# Reshaping a minibinder's interface with a PqqD family protein

The starting design was an 86-residue minibinder that rested one helix and parts of two strands against its target, a PqqD family protein from Rothia kristinae. All structures and binding effects described here were computed rather than measured.

Target sequence: MSTEHASEEVPLPPFRVSPRTAWVDSRAQAQLCYVARPPEVGPQTLTGPGRALWLSWADGEPFDAGVRRLAREYGAPVQTVAADAEALARQLLDLGLLEPLGEPEMPGRD

Starting binder sequence: MKIYYIYIKFWFASEEVKKKFMKVLDKIKEKYVVLEEEENEDSIKIKLKVTEEELLKVKYKLNDIMEKLWLTGLIYSAMKIREEKN

The two are predicted to dock like this:
């Protein structure tokens, strides 16, 4: 049972990077990812752990596996990384940069 | 070696900008094993037979041109890479 919230929060739905989301990882700075949902949502910048989480999700890594890997890489508690990941995912879902899935994505159609 | 698919979608791309991107893709095809290529109005799909190291090099070349075009305001784009499963 989760212990941190006053009531049980709605679980994150399965999600994906929306096919309507443009994004590019900046190798020039290695710590920036630009994301946008043209034309309505202009460029957002994801840095540090936010960039790492975005890349994890864009690669299709399972949420829990990505959280554990990043917690190890950053030397941070898994519960802390999980909470930050969930908060970011909810924000990006609200913006439409991520979208809920009803079914697992197969070979990357538009 | 493994088989990978790279999907690239464009938003607002002019023919001139698409030609710049296709020149980079042509250089990739000269150096790496490209099994298939499909070009549509706003997207490109390529099928590669490469090692993981080679995939990263292709990804970086494509990402570099995508970032350049993004920062100059010429297009938005997105790249998705999938490994073919057995």
């Amino acid at each position: 049972m989760s212990t941190e919230h006053a009531s049980e929060e709605v679980p994150l739905p399965p999600f994906r990077v929306s096919p309507r989301t443009a994004w590019v990882d900046s190798r020039a700075q290695a710590q920036l990812c630009y994301v946008a949902r043209p034309p309505e949502v202009g460029p957002q910048t994801l840095t540090g752990p936010g960039r790492a989480l975005w890349l994890s999700w864009a690669d299709g890594e399972p949420f829990d596996a990505g959280v554990r890997r990043l917690a190890r890489e950053y030397g941070a508690p898994v519960q802390t990384v999980a909470a930050d990941a969930e908060a970011l995912a909810r924000q990006l879902l609200d913006l439409g940069l991520l979208e809920p899935l009803g079914e697992p994505e197969m070979p990357g159609r538009d | 070696m493994k088989i990978y698919y790279i999907y690239i979608k464009f938003w607002f791309a002019s023919e001139e900008v698409k030609k710049k991107f296709m020149k980079v893709l042509d250089k990739i095809k000269e150096k790496y094993v490209v099994l298939e290529e499909e070009e549509n109005e706003d997207s490109i799909k390529i099928k590669l037979k490469v090692t993981e190291e080679e995939l990263l090099k292709v990804k970086y070349k494509l990402n570099d041109i995508m970032e350049k075009l993004w920062l100059t305001g010429l297009i938005y784009s997105a790249m998705k890479i999938r490994e073919e499963k057995n």

On the binder's second helix, W70 lay across two target strands, one formed by A22, W23 and V24 and the other by Y34, V35 and A36, while binder L71 touched target Y34. Earlier in that helix, binder Y60, N63, D64 and E67 met a polar stretch of the target, D25 to R27. The binder's first strand set W11 and F12 against target P38. From its fourth strand, Y76 touched target A22, A36, P38 and P43, and S77 paired its backbone with that of target W23.

Each variant carried one replacement in the current lead, meaning the best binder design up to that point.

## The tryptophans on the target's strands and loops

The first variant, W70M, replaced the binder tryptophan that spanned the two target strands. It was predicted to associate with the target far less readily than the starting design. No reliable bound arrangement emerged, so the methionine's contacts were unknown. A slim, flexible side chain was probably a poor substitute for a broad ring on this surface.

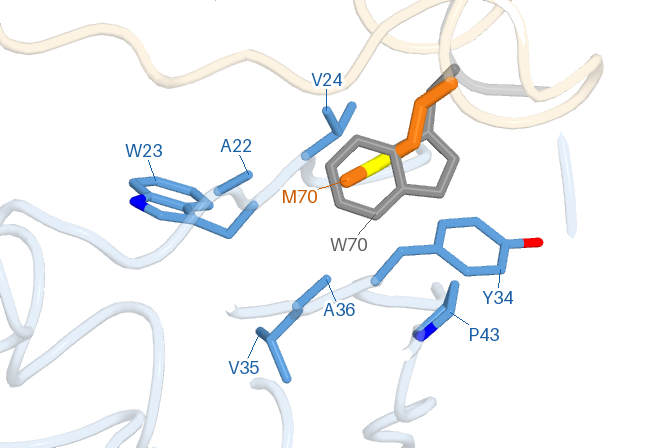
W70M beside target A22, W23, V24, Y34, V35, A36 and P43, with the old side chain in gray, the new one in orange and target residues in blue. In every panel, a dashed line is a polar contact in that particular model; the description keeps to bonds found in a majority of the models.

W11E put a glutamate in place of the other interface tryptophan, which rested on target R20, T21, A22 and P38. This replacement was predicted to hinder binding severely, and the binder could not be placed with any certainty. A glutamate might in principle pair with target R20, but that prospect evidently did not make up for losing a large nonpolar surface.

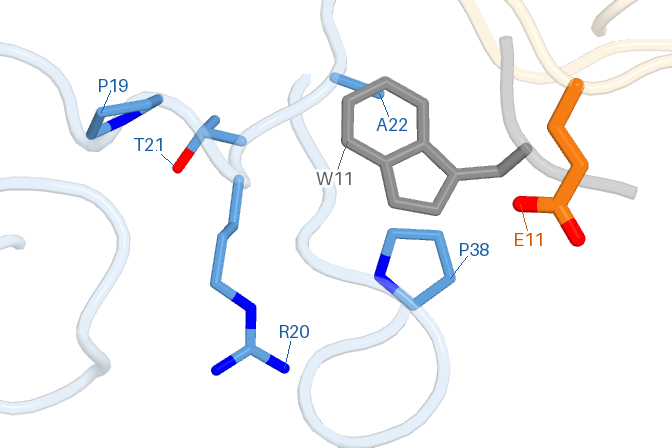
W11E beside target P19, R20, T21, A22 and P38.

W11F offered the same four target residues a smaller aromatic ring. Predicted binding deteriorated, and the starting design remained the current lead. The bound geometry was again uncertain. The milder loss than with glutamate suggested that aromatic character counted for something, although tryptophan's size or shape seemed to matter too.

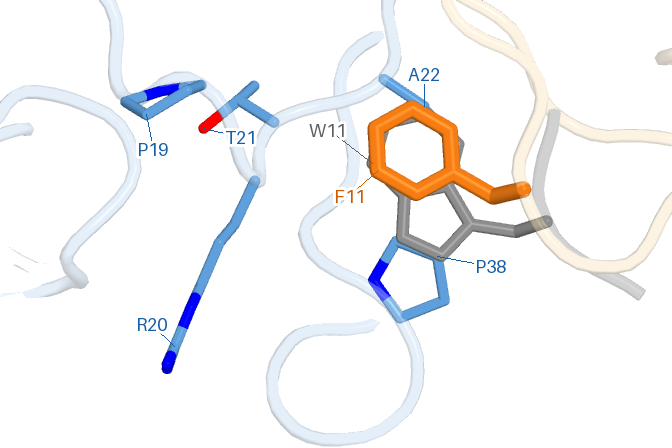
W11F with target residues P19 to A22 and P38.

## The polar stretch and the fourth strand

Y60N exchanged a binder tyrosine that leaned on target R27 for a short amide. In the prediction, the complex formed more readily, and this variant became the current lead. N60 still touched target R27 and now hydrogen-bonded to it. Binder N63 shifted its packing from target D25 to R27, and binder E67 gained a hydrogen bond to that arginine's backbone. The compact amide probably let several helix residues settle around the arginine together.

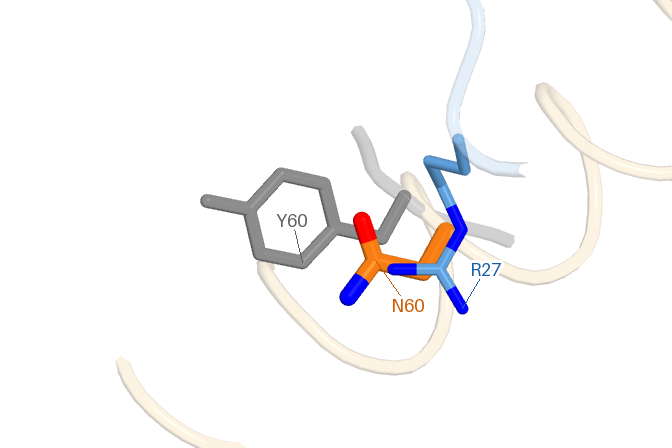
Y60N next to target R27.

A78W placed a bulky ring on the binder's fourth strand, where alanine had only grazed target T21, A22 and W23. The computed result was a loss relative to the current lead. W78 hydrogen-bonded to the backbone of target P19 and touched target A22, W23 and M106, but binder W11 lost target T21 and binder F12 lost target P38. The new contacts may have come at the price of disturbing better ones nearby.

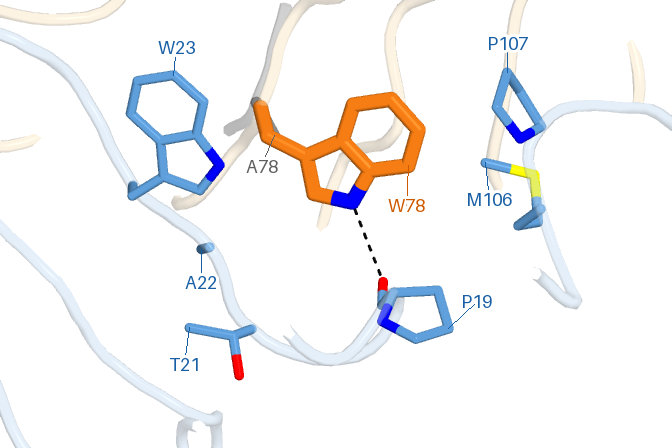
A78W among target P19, T21, A22, W23, M106 and P107.

N63H altered the binder asparagine that hydrogen-bonded to the backbone of target D25 and lay against target R27. The modelled complex seemed far more loosely bound, and it had no dependable geometry. A hydrogen bond to backbone demands a precise distance and angle, which the larger histidine ring may have been unable to meet.

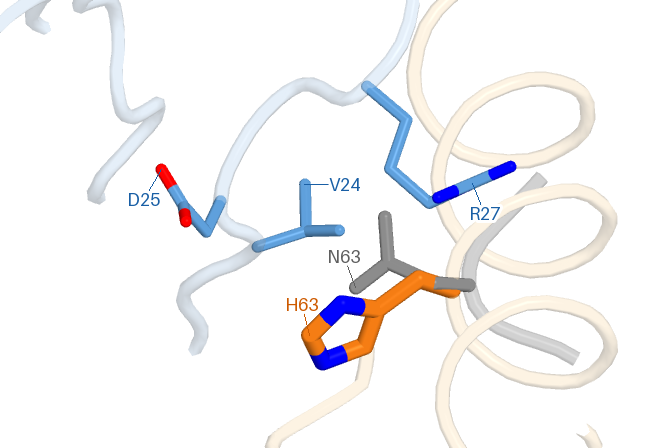
N63H beside target V24, D25 and R27.

R82E reversed the charge at a position on the binder's fourth strand that had no lasting contact with the target. The variant was predicted to associate about as readily as the current lead, and it was not kept. The glutamate found no steady partner either, suggesting that charge mattered little here.

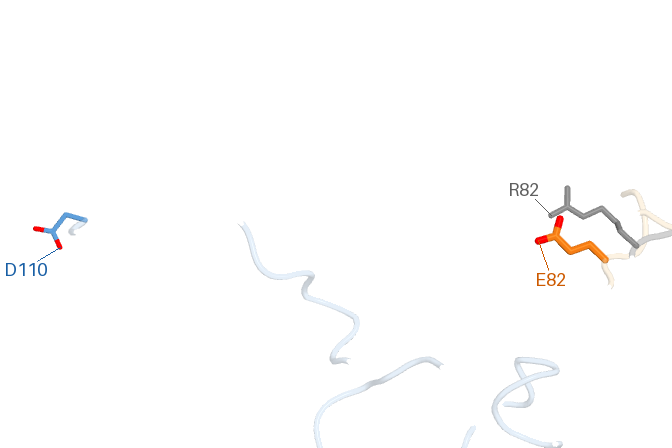
R82E with target D110.

## The nonpolar face and the strand edge

W11L put a branched aliphatic side chain where the binder's tryptophan covered target R20, T21, A22 and P38. The replacement strongly hindered computed binding and left the binder's placement unresolved. Together with the glutamate and phenylalanine variants, this implied that hydrophobicity alone was insufficient and that the site favored a large, flat ring.

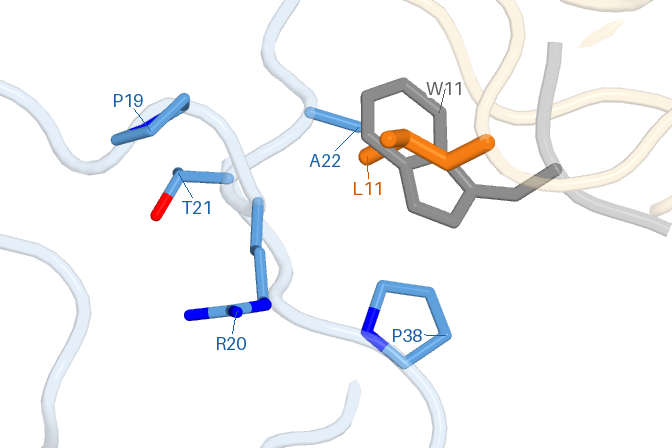
W11L beside target P19, R20, T21, A22 and P38.

W70M was then made in the lead carrying Y60N, again removing the ring that covered six residues of the target's strands. Binding was predicted to deteriorate. This time the contacts could be read, and methionine reached only target V24 and Y34. Leaving the rest of the patch uncovered was the likely cost.

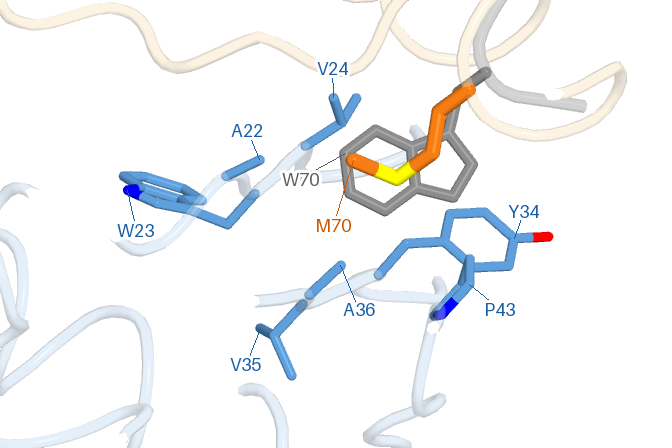
W70M in the Y60N background, with target A22 to V24, Y34 to A36 and P43.

S77Y enlarged the binder residue whose backbone hydrogen-bonded to that of target W23. The complex was predicted to form far less readily. The backbone bond survived and no other contact changed, so the contacts did not explain the loss. One possibility was that a bulky ring fitted poorly beside the paired strands.

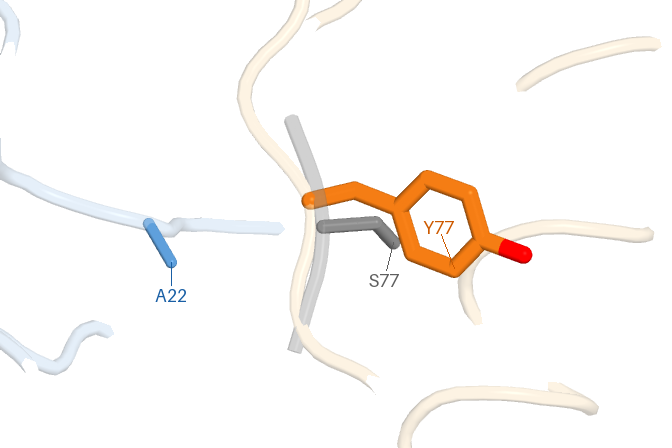
S77Y next to target A22.

W70I set a short, branched side chain in place of the binder tryptophan lying over both target strands. The prediction was a loss in binding relative to the current lead. Like methionine, isoleucine touched only target V24 and Y34. Binder E67 picked up a contact with target V24, but this apparently could not compensate for the smaller footprint.

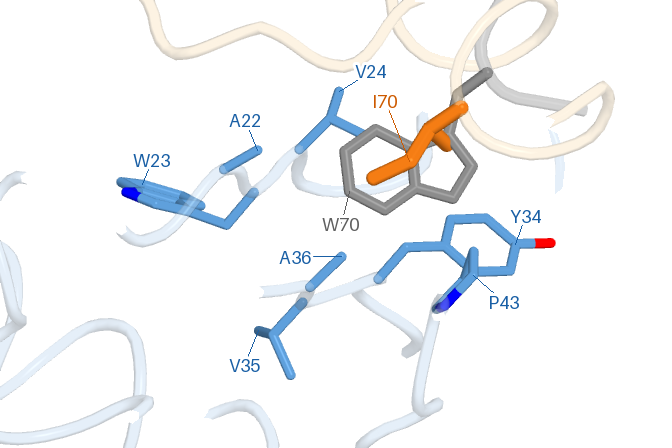
W70I facing target A22 to V24, Y34 to A36 and P43.

## Along the second helix

N60K introduced a positive charge where the binder's asparagine touched and hydrogen-bonded to target R27. The computed complex seemed much more loosely bound. Lysine made no lasting target contact, and the arginine also lost its packing with binder N63, its salt bridge with binder D64 and its backbone hydrogen bond with binder E67. Repulsion between like charges probably unsettled the whole network.

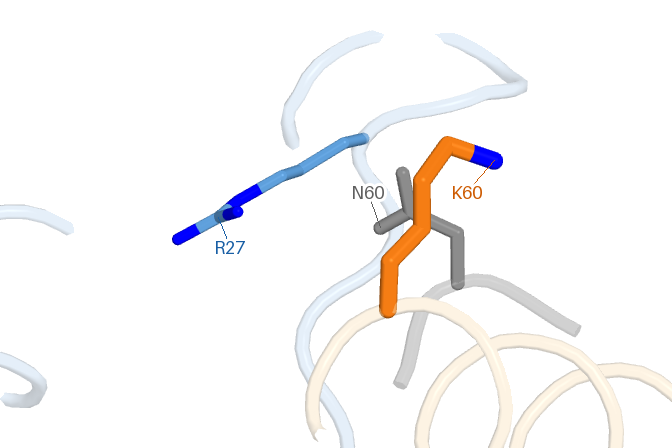
N60K with target R27.

N60D replaced the same partner of target R27 with a negatively charged side chain of nearly identical shape. This variant was predicted to associate less readily than the current lead, so N60 stayed. Despite its complementary charge, aspartate held no steady contact with the target, and binder N63 no longer lay against R27. With binder D64 already supplying a salt bridge one helical turn away, a neutral amide may have suited the site better than a second acid.

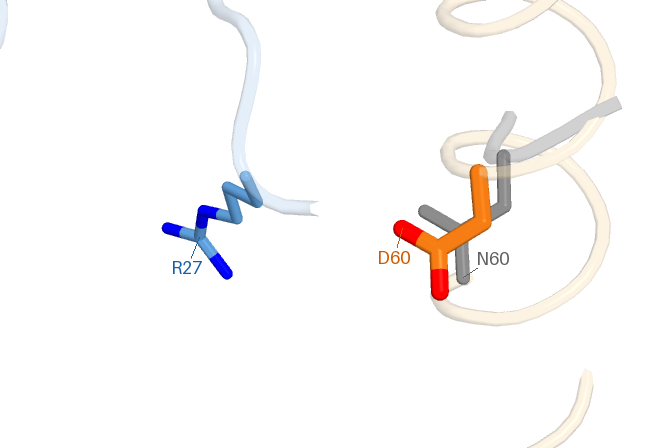
N60D with target R27.

W70F substituted a single aromatic ring for the binder tryptophan on target A22, W23, V24, Y34, V35 and A36. The replacement was predicted to help binding, and it joined Y60N in the current lead. Phenylalanine kept all six contacts and added target P43. Binder E67 also gained target V24, while binder F12 lost target P38. A flat ring seemed to span both strands in a way that methionine and isoleucine could not, and the smaller ring may have seated more neatly than tryptophan.

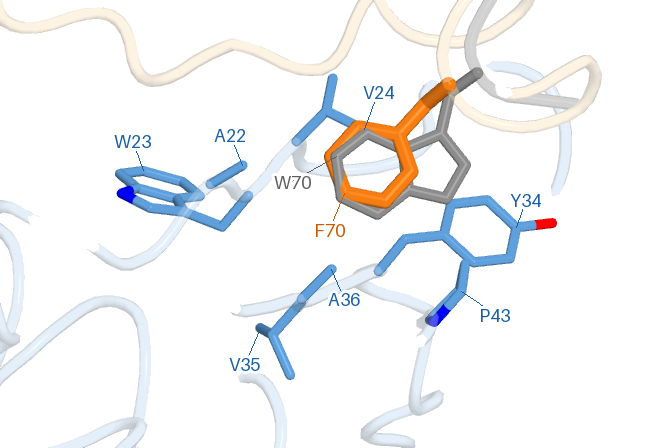
W70F facing target A22 to V24, Y34 to A36 and P43.

K61G removed the side chain of a lysine on the binder's second helix that had no persistent target contact. Modelled binding deteriorated, and the lysine was retained. Glycine made no steady contact either, although binder M66 now touched target V24. Because glycine tends to destabilize helices, it may have loosened the segment that presented binder N60, N63 and D64.

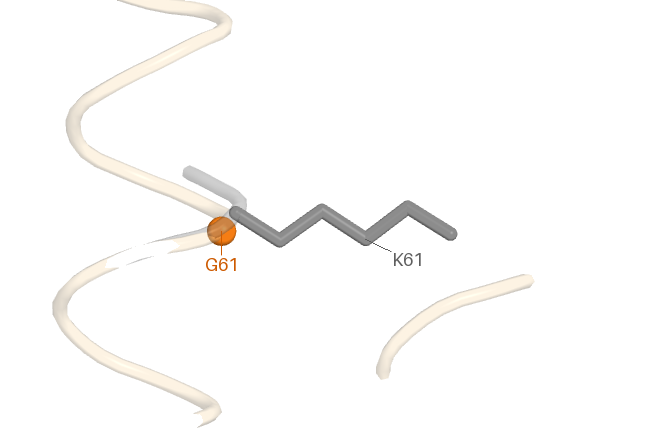
K61G on the binder's second helix, with no target residue near enough to be drawn.

## The scaffold behind the interface

D42V swapped an acid for a small hydrophobic residue in a binder loop, at a position with no steady hold on the target. The complex was predicted to form more readily, and D42V was carried forward with Y60N and W70F. Valine did not engage the target either. At the interface, binder M66 gained a contact with target V24 as binder E67 lost one. The effect was presumably indirect, and this small exchange did not clearly explain it.

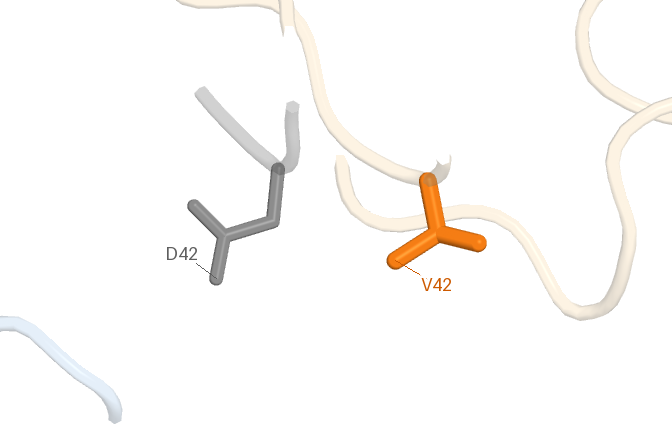
D42V with the old binder laid onto the new pose and no target residue near enough to be drawn.

I28L exchanged isoleucine for its isomer in the binder's first helix, at another position without a lasting target contact. The computed result was a large loss relative to the current lead. Leucine likewise stayed off the target, and the unchanged interface contacts offered no explanation. The different branching may have disturbed the binder's own packing.

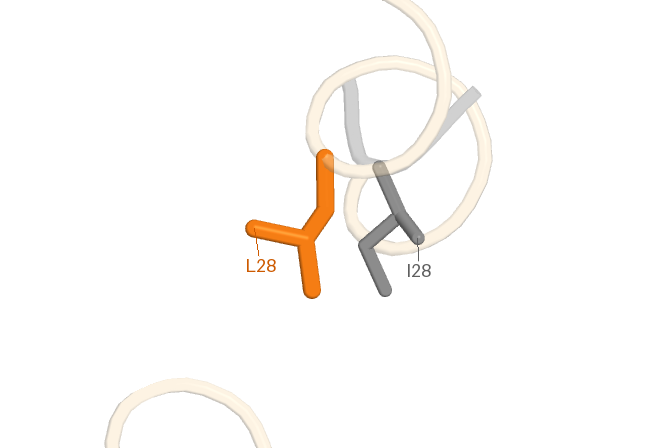
I28L with the old binder superposed on the new pose and no target residue within drawing range.

I81V trimmed one carbon from a residue on the binder's fourth strand that did not steadily touch the target. The modelled complex seemed about as tightly bound, and the current lead was left as it was. Valine gained no target contact, and binder F70 lost its touch on target P43, which suggested that this particular contact contributed little.

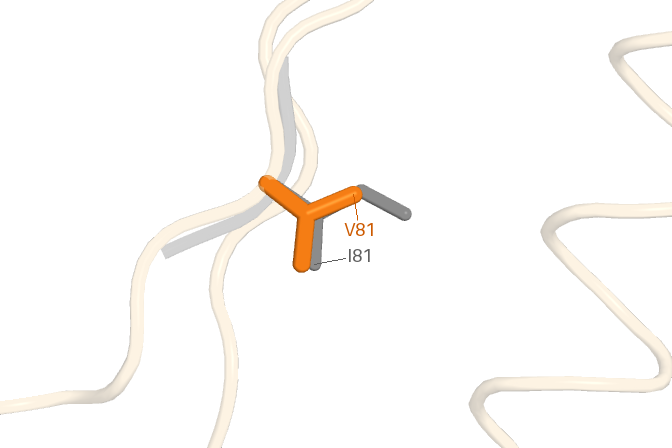
I81V on the binder's fourth strand, with no target residue near enough to be drawn.

## What the target wants from a binder

The best design overall combined D42V, Y60N and W70F. It was predicted to bind far better than the starting design, and its interface was modelled with confidence.

Final binder sequence: MKIYYIYIKFWFASEEVKKKFMKVLDKIKEKYVVLEEEENEVSIKIKLKVTEEELLKVKNKLNDIMEKLFLTGLIYSAMKIREEKN

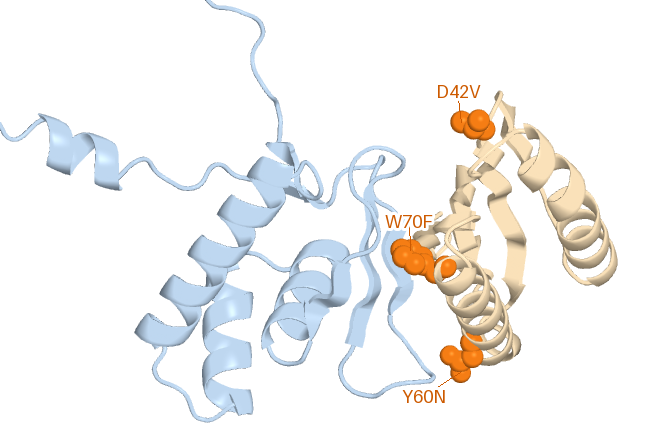
The whole final complex, with the target in pale blue, the binder in pale orange and the side chains changed by D42V, Y60N and W70F as orange spheres.

The predictions favored two aromatic anchors, each with its own size preference. At binder position 70, over the target's two strands, phenylalanine did best and tryptophan came next, while methionine and isoleucine covered less of the patch. At binder position 11, against target R20, T21, A22 and P38, tryptophan beat every alternative tried. Binder M66, L71 and Y76 completed the nonpolar face, although they were never varied.

Around target D25 to A28, the predictions favored a closely fitted polar network. Asparagine at binder position 60 hydrogen-bonded to target R27, and asparagine at position 63 bonded to the backbone of target D25. Binder D64 supplied the salt bridge to target R27, and binder E67 hydrogen-bonded to target S26 and the backbone of R27 and A28. Tyrosine, aspartate and especially lysine were poorer choices at binder position 60, as was histidine at 63.

At the strand edge, where the binder paired with the backbone of target W23, the predictions favored the small binder residues S77 and A78 over bulky aromatics. Away from the target, they preferred valine at binder position 42 and tolerated the replacements at 81 and 82, but they argued against glycine at 61 in the contact helix and against even the conservative change to leucine at 28.